# Antibody loops against a ribonuclease P protein

The target is the ribonuclease P protein component from Burkholderiaceae.

Target sequence: MKSSRIAELLKTRPATNGCWALYLEASINQQQPELGLAIAKKLAKRAVDRNKLKRLSRELIKSPAFGSKRDCVVKLRQAIGKNTQGKLRKHEQNTLRERLMELVHAAN

Starting antibody Fv: VH: QVQLLQSGAELVRPGASVTLSCKASGYTFTDYQIHWVKQTPVRGLDWIGAFDPGYNSPASNQKVKGRAILTADKSSSTAYMELRSLTSEDSAVYYCTRYSTQNGMDVWGTGTTVTVSS VL: DVLMTQTPLSLPVSLGGQASISCRSSQSLLLRSSIKFREWYLQKPGQSPKLLIYKASNRASGVPDRFSGSGSGTDFTLKISRVETEDLGVYYCFQLYFFTATFGGGTKLEIK

In silico complex, binder last:
């Protein structure tokens, strides 16, 4: 997804919880809906952790449980690793996964 | 009218591969996933996998992981399932069906019979 | 692995009677029940399966209101009031949770 399209979606009203924001708009290209990921370095300082959260987000959005008609931006809202020196541990990753799954399900 | 047209019956030998096709018409192909379902008299309906032509993404049952390859061609509105390394346990009727979380599997093909025999 | 236990396997019923079919998912430890898609299908002899219920309780187009779906947690149920001959066949429950989709083993509805 082009950065200009991400910026457009970020101006719209998202579905949110404490961890995530999910931005959805009708796809500009109806045959190829696109996914953007907004995982800020200030919230997830290690690149390995940002990549884990990006992979998690791509997998959930591409699952059979999500509609394919819409352009989507997934944005992290909460700093990770508050009690682990900025590191994403398995328990927090599982919690973040469950919180994103809630938004994805509700979007249907 | 919405239709899913499946390819004809296949008679194949053990160890071979087969590719089944499912041509969609009457709707916007990228708006729905295509799911593949196996049926035998003993096990009934068994979910094989799905392909989302919008995101170009497959998902499959872990039992067939690596043997079932799910693809689609948007220009022809056709979904494909390739089954590799066939055994007699793969003898079944295979359905394609369109799916969305809003509507379920609301349109089904008529099925393709695959017979694996030596 | 997700197991879907569907009961009963065979259900004889009188015409005009009631039928109840149940499914239970083995995924309770890893899944929140509220974020699953749950469906019911009927397959009549010689036909492709047909959608009856989606999103646990919504009837598909053309499905009579004597069919109703319900459930919570890992359990969900299809009920059929005033069973008619057109209702005969094999019923399957279905559950989708992100990358995992499973059919129940089927219930053959028969007239006594």

All structures and outcomes here are predictions from a model, with no experimental test behind them.

## Heavy CDR2 and its light-chain partners

The first step puts glutamate in place of H:Tyr55 and arginine in place of L:Phe99 (H: and L: mark the antibody's sequentially numbered chains; unprefixed residues are the target's). The tyrosine lies against Pro33, Ile61, Lys62, Phe66 and Ser68 and hydrogen-bonds to the Arg70 backbone, while the phenylalanine covers Glu59, Leu60, Ser63 and Pro64. The variant is far inferior by the score, with no reliable pose. Charges may substitute poorly for these rings, though either could be responsible.

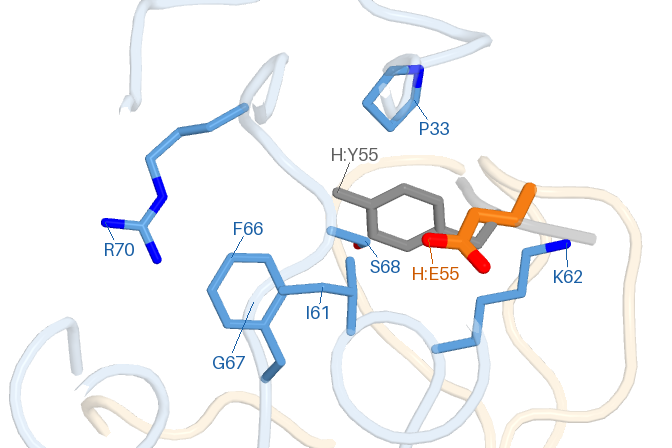
Glutamate in place of H:Tyr55, overlaid on the earlier pose near Pro33, Phe66 and Arg70, with the old side chain gray, the new one orange and target residues blue. These views use one predicted model apiece and draw its polar contacts as dashes; the description keeps to bonds found in a majority of the models.

The starting design remains the incumbent, the best so far. The next step tries alanine in place of H:Gly54, which grazes Gln32 and Pro33, and phenylalanine in place of the widely connected H:Tyr55. By the score, the pair is inferior. Alanine meets Pro33 and bonds through its backbone to Gln32, but phenylalanine loses Ile61, Phe66 and the Arg70 bond, perhaps for want of a hydroxyl.

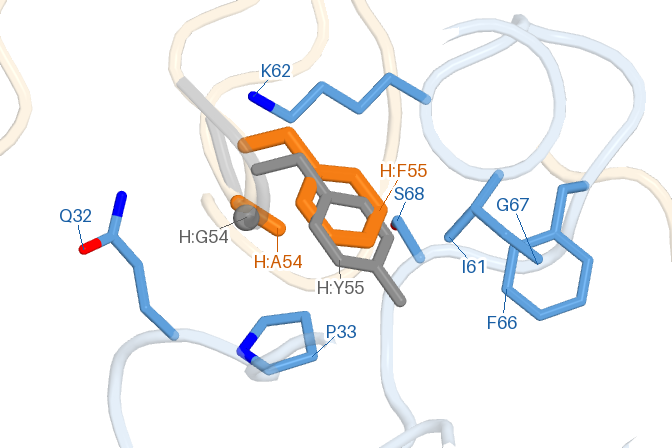
Alanine in place of H:Gly54 and phenylalanine in place of H:Tyr55, near Gln32, Pro33 and Phe66.

Arginine now goes in place of H:Tyr55, along with phenylalanine in place of L:Leu31, which has no lasting target contact. This design is superior by the score and becomes the incumbent. Arginine keeps Pro33 and Phe66 and bonds to the Gly67 backbone. The new ring lies across Met101, Glu102 and His105, and L:Ser33 engages His105 and Ala106. These additions may outweigh losses such as the salt bridge from L:Arg32 to Glu102.

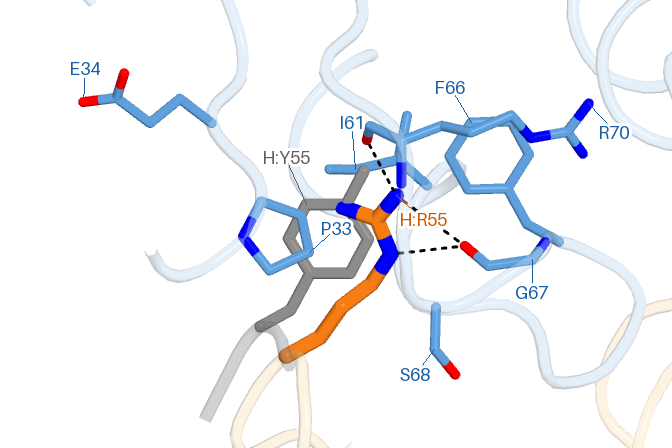
Arginine in place of H:Tyr55, with Pro33, Phe66 and Gly67.

Next comes tryptophan in place of the barely engaged H:Gly54, with leucine in place of L:Phe31, the ring on the Met101–His105 helix. The result is inferior by the score. Tryptophan reaches Ser27, Asn29, Gln30 and Lys69, but leucine holds only Glu102. The lost helix coverage could explain this without tryptophan being at fault.

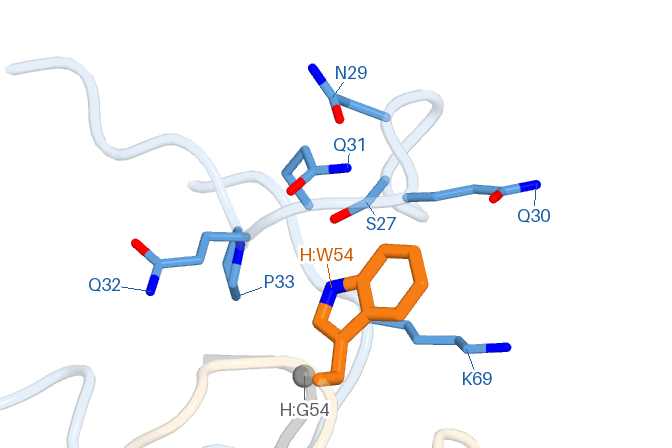
Tryptophan in place of H:Gly54, near Ser27, Asn29, Gln30 and Lys69.

## Light CDR1 and the Gly67 loop

Proline goes in place of L:Ser33, which hydrogen-bonds to His105 and touches Ala106. This replacement alone is inferior by the score. Proline only brushes His105, and L:Phe31 loses Glu102. A residue that donates no hydrogen bond and restricts the backbone probably suits this loop poorly.

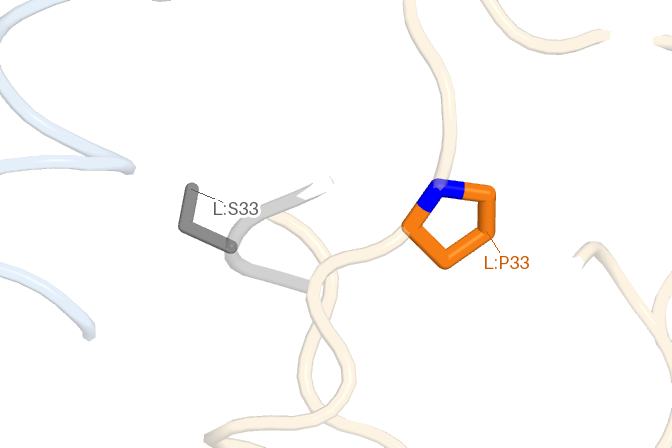
Proline in place of L:Ser33, with the old binder overlaid on the new pose.

The following step puts phenylalanine in place of H:Arg55, which touches Pro33 and Phe66 and bonds to Gly67, and leucine in place of L:Phe31 on the helix. By the score it is far inferior. Phenylalanine retains the packing but not the bond, leucine again keeps only Glu102, and the salt bridge from H:Asp31 to Lys69 disappears. Both sites may contribute.

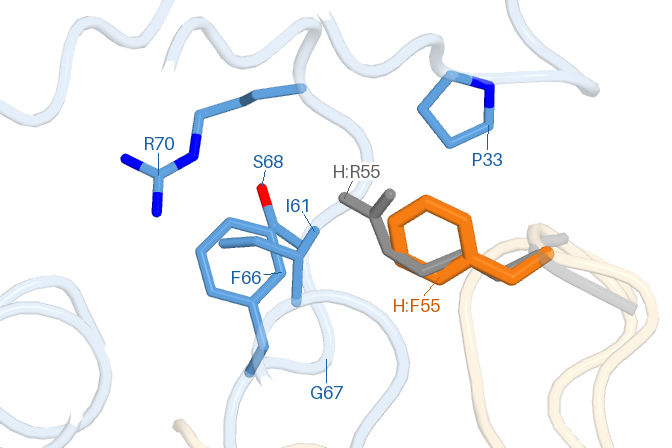
Phenylalanine in place of H:Arg55, near Pro33, Phe66 and Gly67.

Glutamate in place of H:Asp52, a hydrogen-bond partner of Ser68, is paired with serine in place of H:Gly54 beside Pro33. The variant is about level by the score, so the incumbent stays. Glutamate preserves the bond and serine rests on Pro33, but L:Ser33 loses its bond to His105. Small gains and losses may cancel.

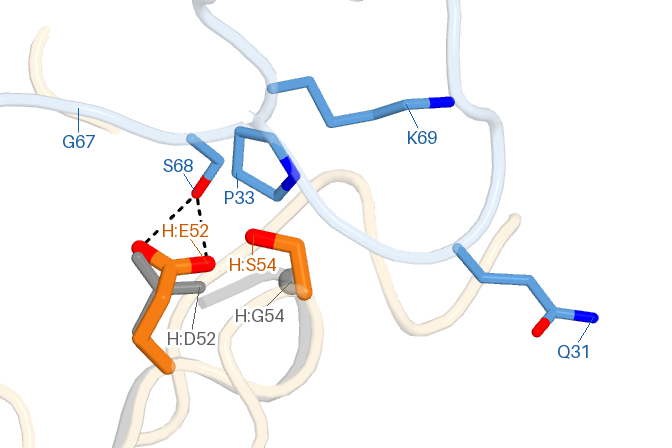
Glutamate in place of H:Asp52 and serine in place of H:Gly54, near Pro33, Ser68 and Lys69.

## Around Pro64, Ala65 and His105

This step tries isoleucine in place of L:Ser34, at the fringe of His105, and glycine in place of L:Leu96, which sits against Pro64 and Ala65. It proves far inferior by the score, and no pose can be trusted. Removing a central nonpolar side chain is a plausible cause, although isoleucine's part is unknown.

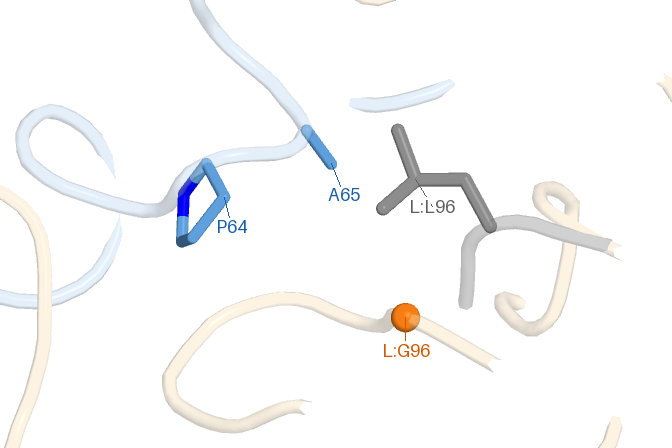
Glycine in place of L:Leu96, with Pro64 and Ala65.

Valine then goes in place of H:Gln33, which touches Pro64 and bonds to its backbone, and glutamine in place of L:Phe37, which contacts Ala65 and His105. The design is far inferior by the score, and its placement is uncertain. Valine cannot make that side-chain bond and glutamine lacks a flat nonpolar face, so either loss might matter.

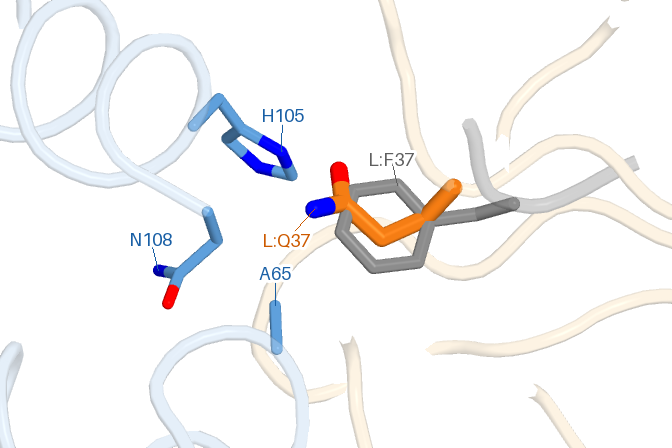
Glutamine in place of L:Phe37, with Ala65, His105 and Asn108.

Phenylalanine in place of H:Arg55, the partner of the Gly67 backbone, now accompanies histidine in place of L:Phe98, which spans Leu60, Ser63, Met101, Val104 and His105. By the score, this combination is inferior. The Gly67 bond goes. Histidine makes backbone bonds to Ser63 and His105 and keeps Met101, but leaves Leu60 and Val104, suggesting that a polar ring fits this greasy patch less well.

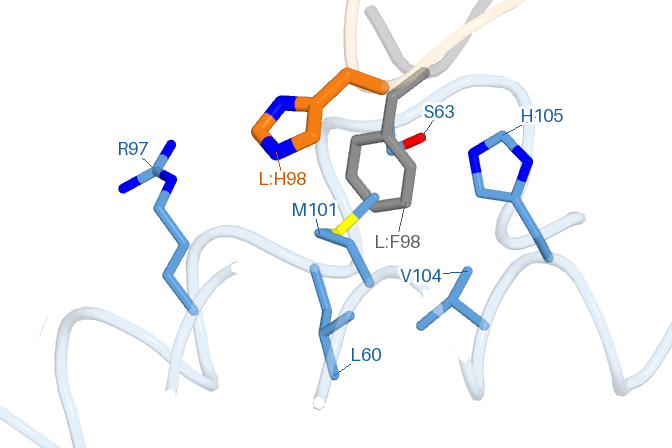
Histidine in place of L:Phe98, near Leu60, Met101, Val104 and His105.

The next replacements are threonine in place of L:Ser34 and phenylalanine in place of L:Tyr97, residues that only skim His105 and Ala65, respectively. The pair is superior by the score and is carried forward. Threonine stays peripheral, while phenylalanine settles on Met101 and His105, and L:Leu29 reaches Glu98 and Met101. Fuller coverage of the helix is the likely benefit, though neither replacement is tested alone.

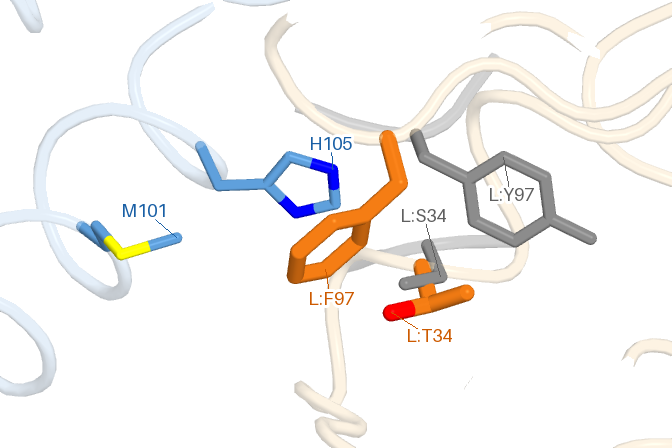
Phenylalanine in place of L:Tyr97 and threonine in place of L:Ser34, with Met101 and His105.

## Beside Pro33

Leucine goes in place of H:Gly54, still in faint contact with Gln32 and Pro33. Superior by the score, this design takes over as incumbent. Leucine packs between Pro33 and Lys69, and H:Ser57 touches Lys62. A medium-sized hydrocarbon side chain probably fills space that glycine leaves empty.

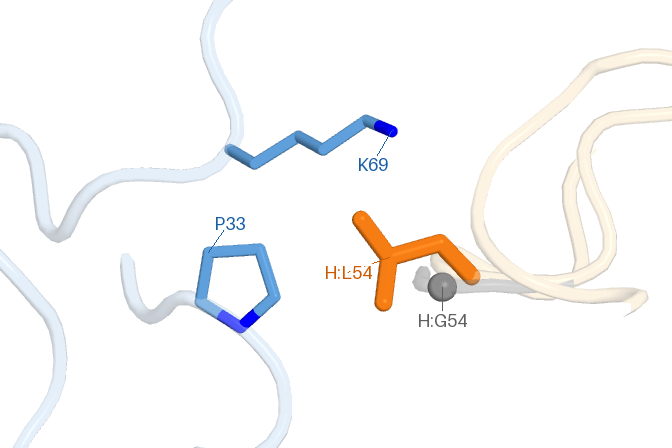
Leucine in place of H:Gly54, with Pro33 and Lys69.

Asparagine is then tried in place of H:Arg55, which in this incumbent touches Pro33 and Phe66 and bonds to the Ser68 backbone. The replacement is inferior by the score. Asparagine merely grazes Gln32, so polarity without reach appears insufficient.

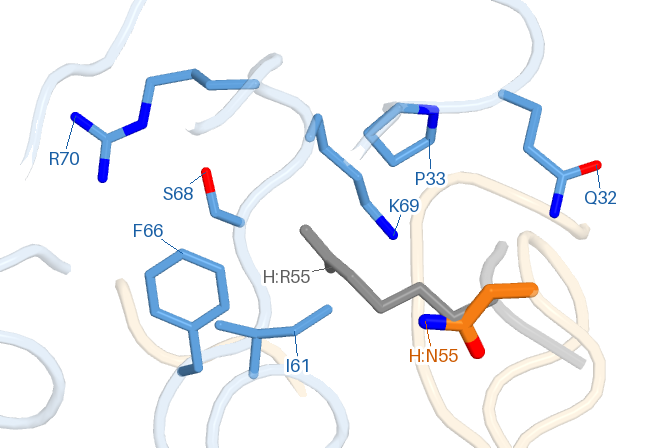
Asparagine in place of H:Arg55, near Gln32, Pro33, Phe66 and Ser68.

## The C-terminal helix and Pro64

Leucine in place of L:Phe31, the ring over Met101, Glu102 and His105, is now tried by itself. It is far inferior by the score. Leucine finds no stable contact, L:Leu29 loses Glu98 and Met101, and L:Ser33 loses Ala106. The ring therefore seems to seat the whole loop, and its removal could account for much of the earlier declines involving this leucine.

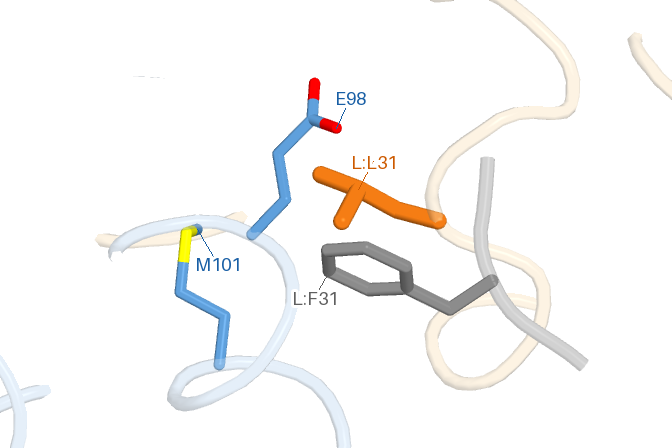
Leucine in place of L:Phe31, near Glu98 and Met101, with the old binder overlaid on the new pose.

Another step puts asparagine in place of both H:Gln102, which hydrogen-bonds to Asn108, and L:Lys36, which bonds to the backbones of His105 and Ala107. By the score, the variant is far inferior. These bonds all vanish, and L:Leu29 leaves the helix. The shorter side chains probably cannot span the gaps, though their separate effects are unknown.

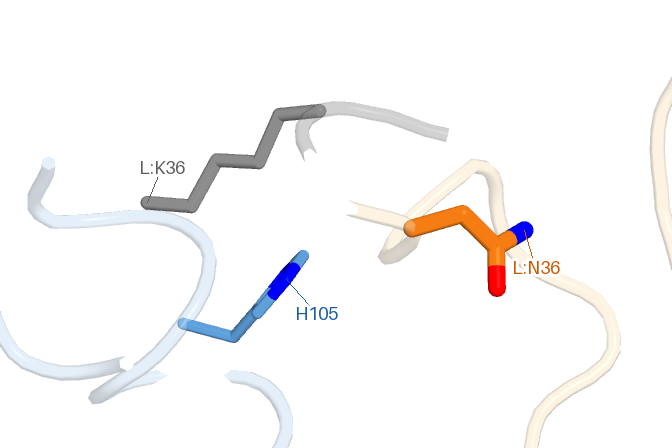
Asparagine in place of L:Lys36, with His105 and the old binder overlaid on the new pose.

Valine goes in place of H:Ala59, which rests on Pro64. The two designs are roughly equal by the score, and the incumbent is retained. Valine also touches Pro64, but H:Ser57 loses Lys62 and L:Phe99 loses Lys62 and Pro64. The extra bulk seems to add nothing.

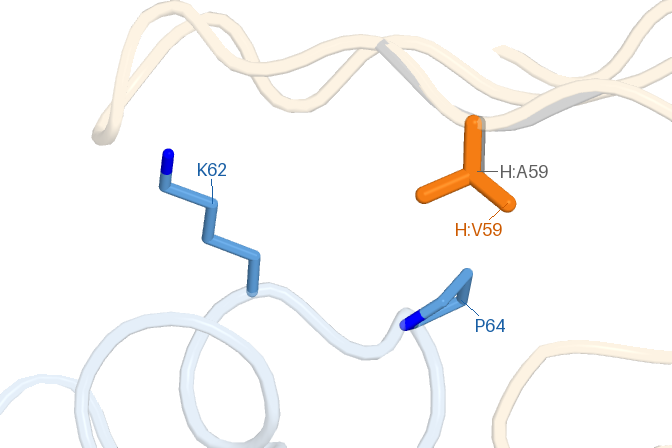
Valine in place of H:Ala59, with Lys62 and Pro64.

## The whole interface

The best design carries H:Leu54, H:Arg55, L:Phe31, L:Thr34 and L:Phe97. It is far superior to the start by the score, and its interface is predicted with confidence.

Final sequence: VH: QVQLLQSGAELVRPGASVTLSCKASGYTFTDYQIHWVKQTPVRGLDWIGAFDPLRNSPASNQKVKGRAILTADKSSSTAYMELRSLTSEDSAVYYCTRYSTQNGMDVWGTGTTVTVSS VL: DVLMTQTPLSLPVSLGGQASISCRSSQSLLFRSTIKFREWYLQKPGQSPKLLIYKASNRASGVPDRFSGSGSGTDFTLKISRVETEDLGVYYCFQLFFFTATFGGGTKLEIK

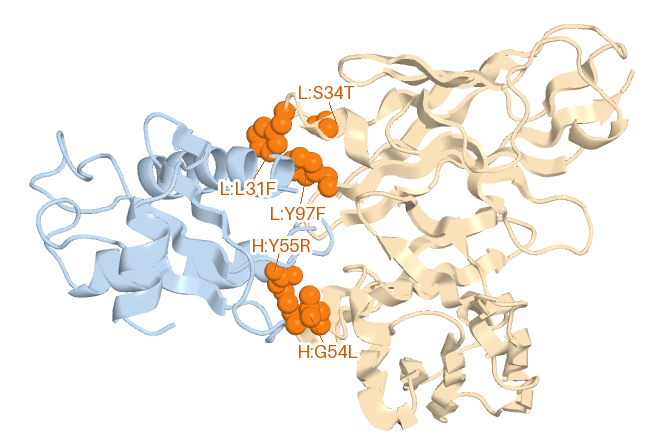
The final complex, with the target pale blue, the binder pale orange and the side chains that differ from the start as orange spheres.

The predictions favor aromatic coverage of the target's Met101–His105 helix. The evidence is clearest for L:Phe31, with support for L:Phe97 and for L:Phe98, which also reaches Leu60. Around Pro64 and Ala65, they favor keeping the nonpolar L:Phe37, L:Leu96 and L:Phe99 and the hydrogen-bonding H:Gln33, although these are only tested in pairs.

Near Pro33, the modelled preference is for leucine at H:54 and a long side chain at H:55 that can both pack and donate a bond to the target's backbone. The target's C-terminal end appears to want polar partners: L:Ser33 for His105, and the longer L:Lys36 and H:Gln102. The predictions argue against shortening those long donors, putting proline at L:33, or trading the contacting rings for smaller or more polar side chains.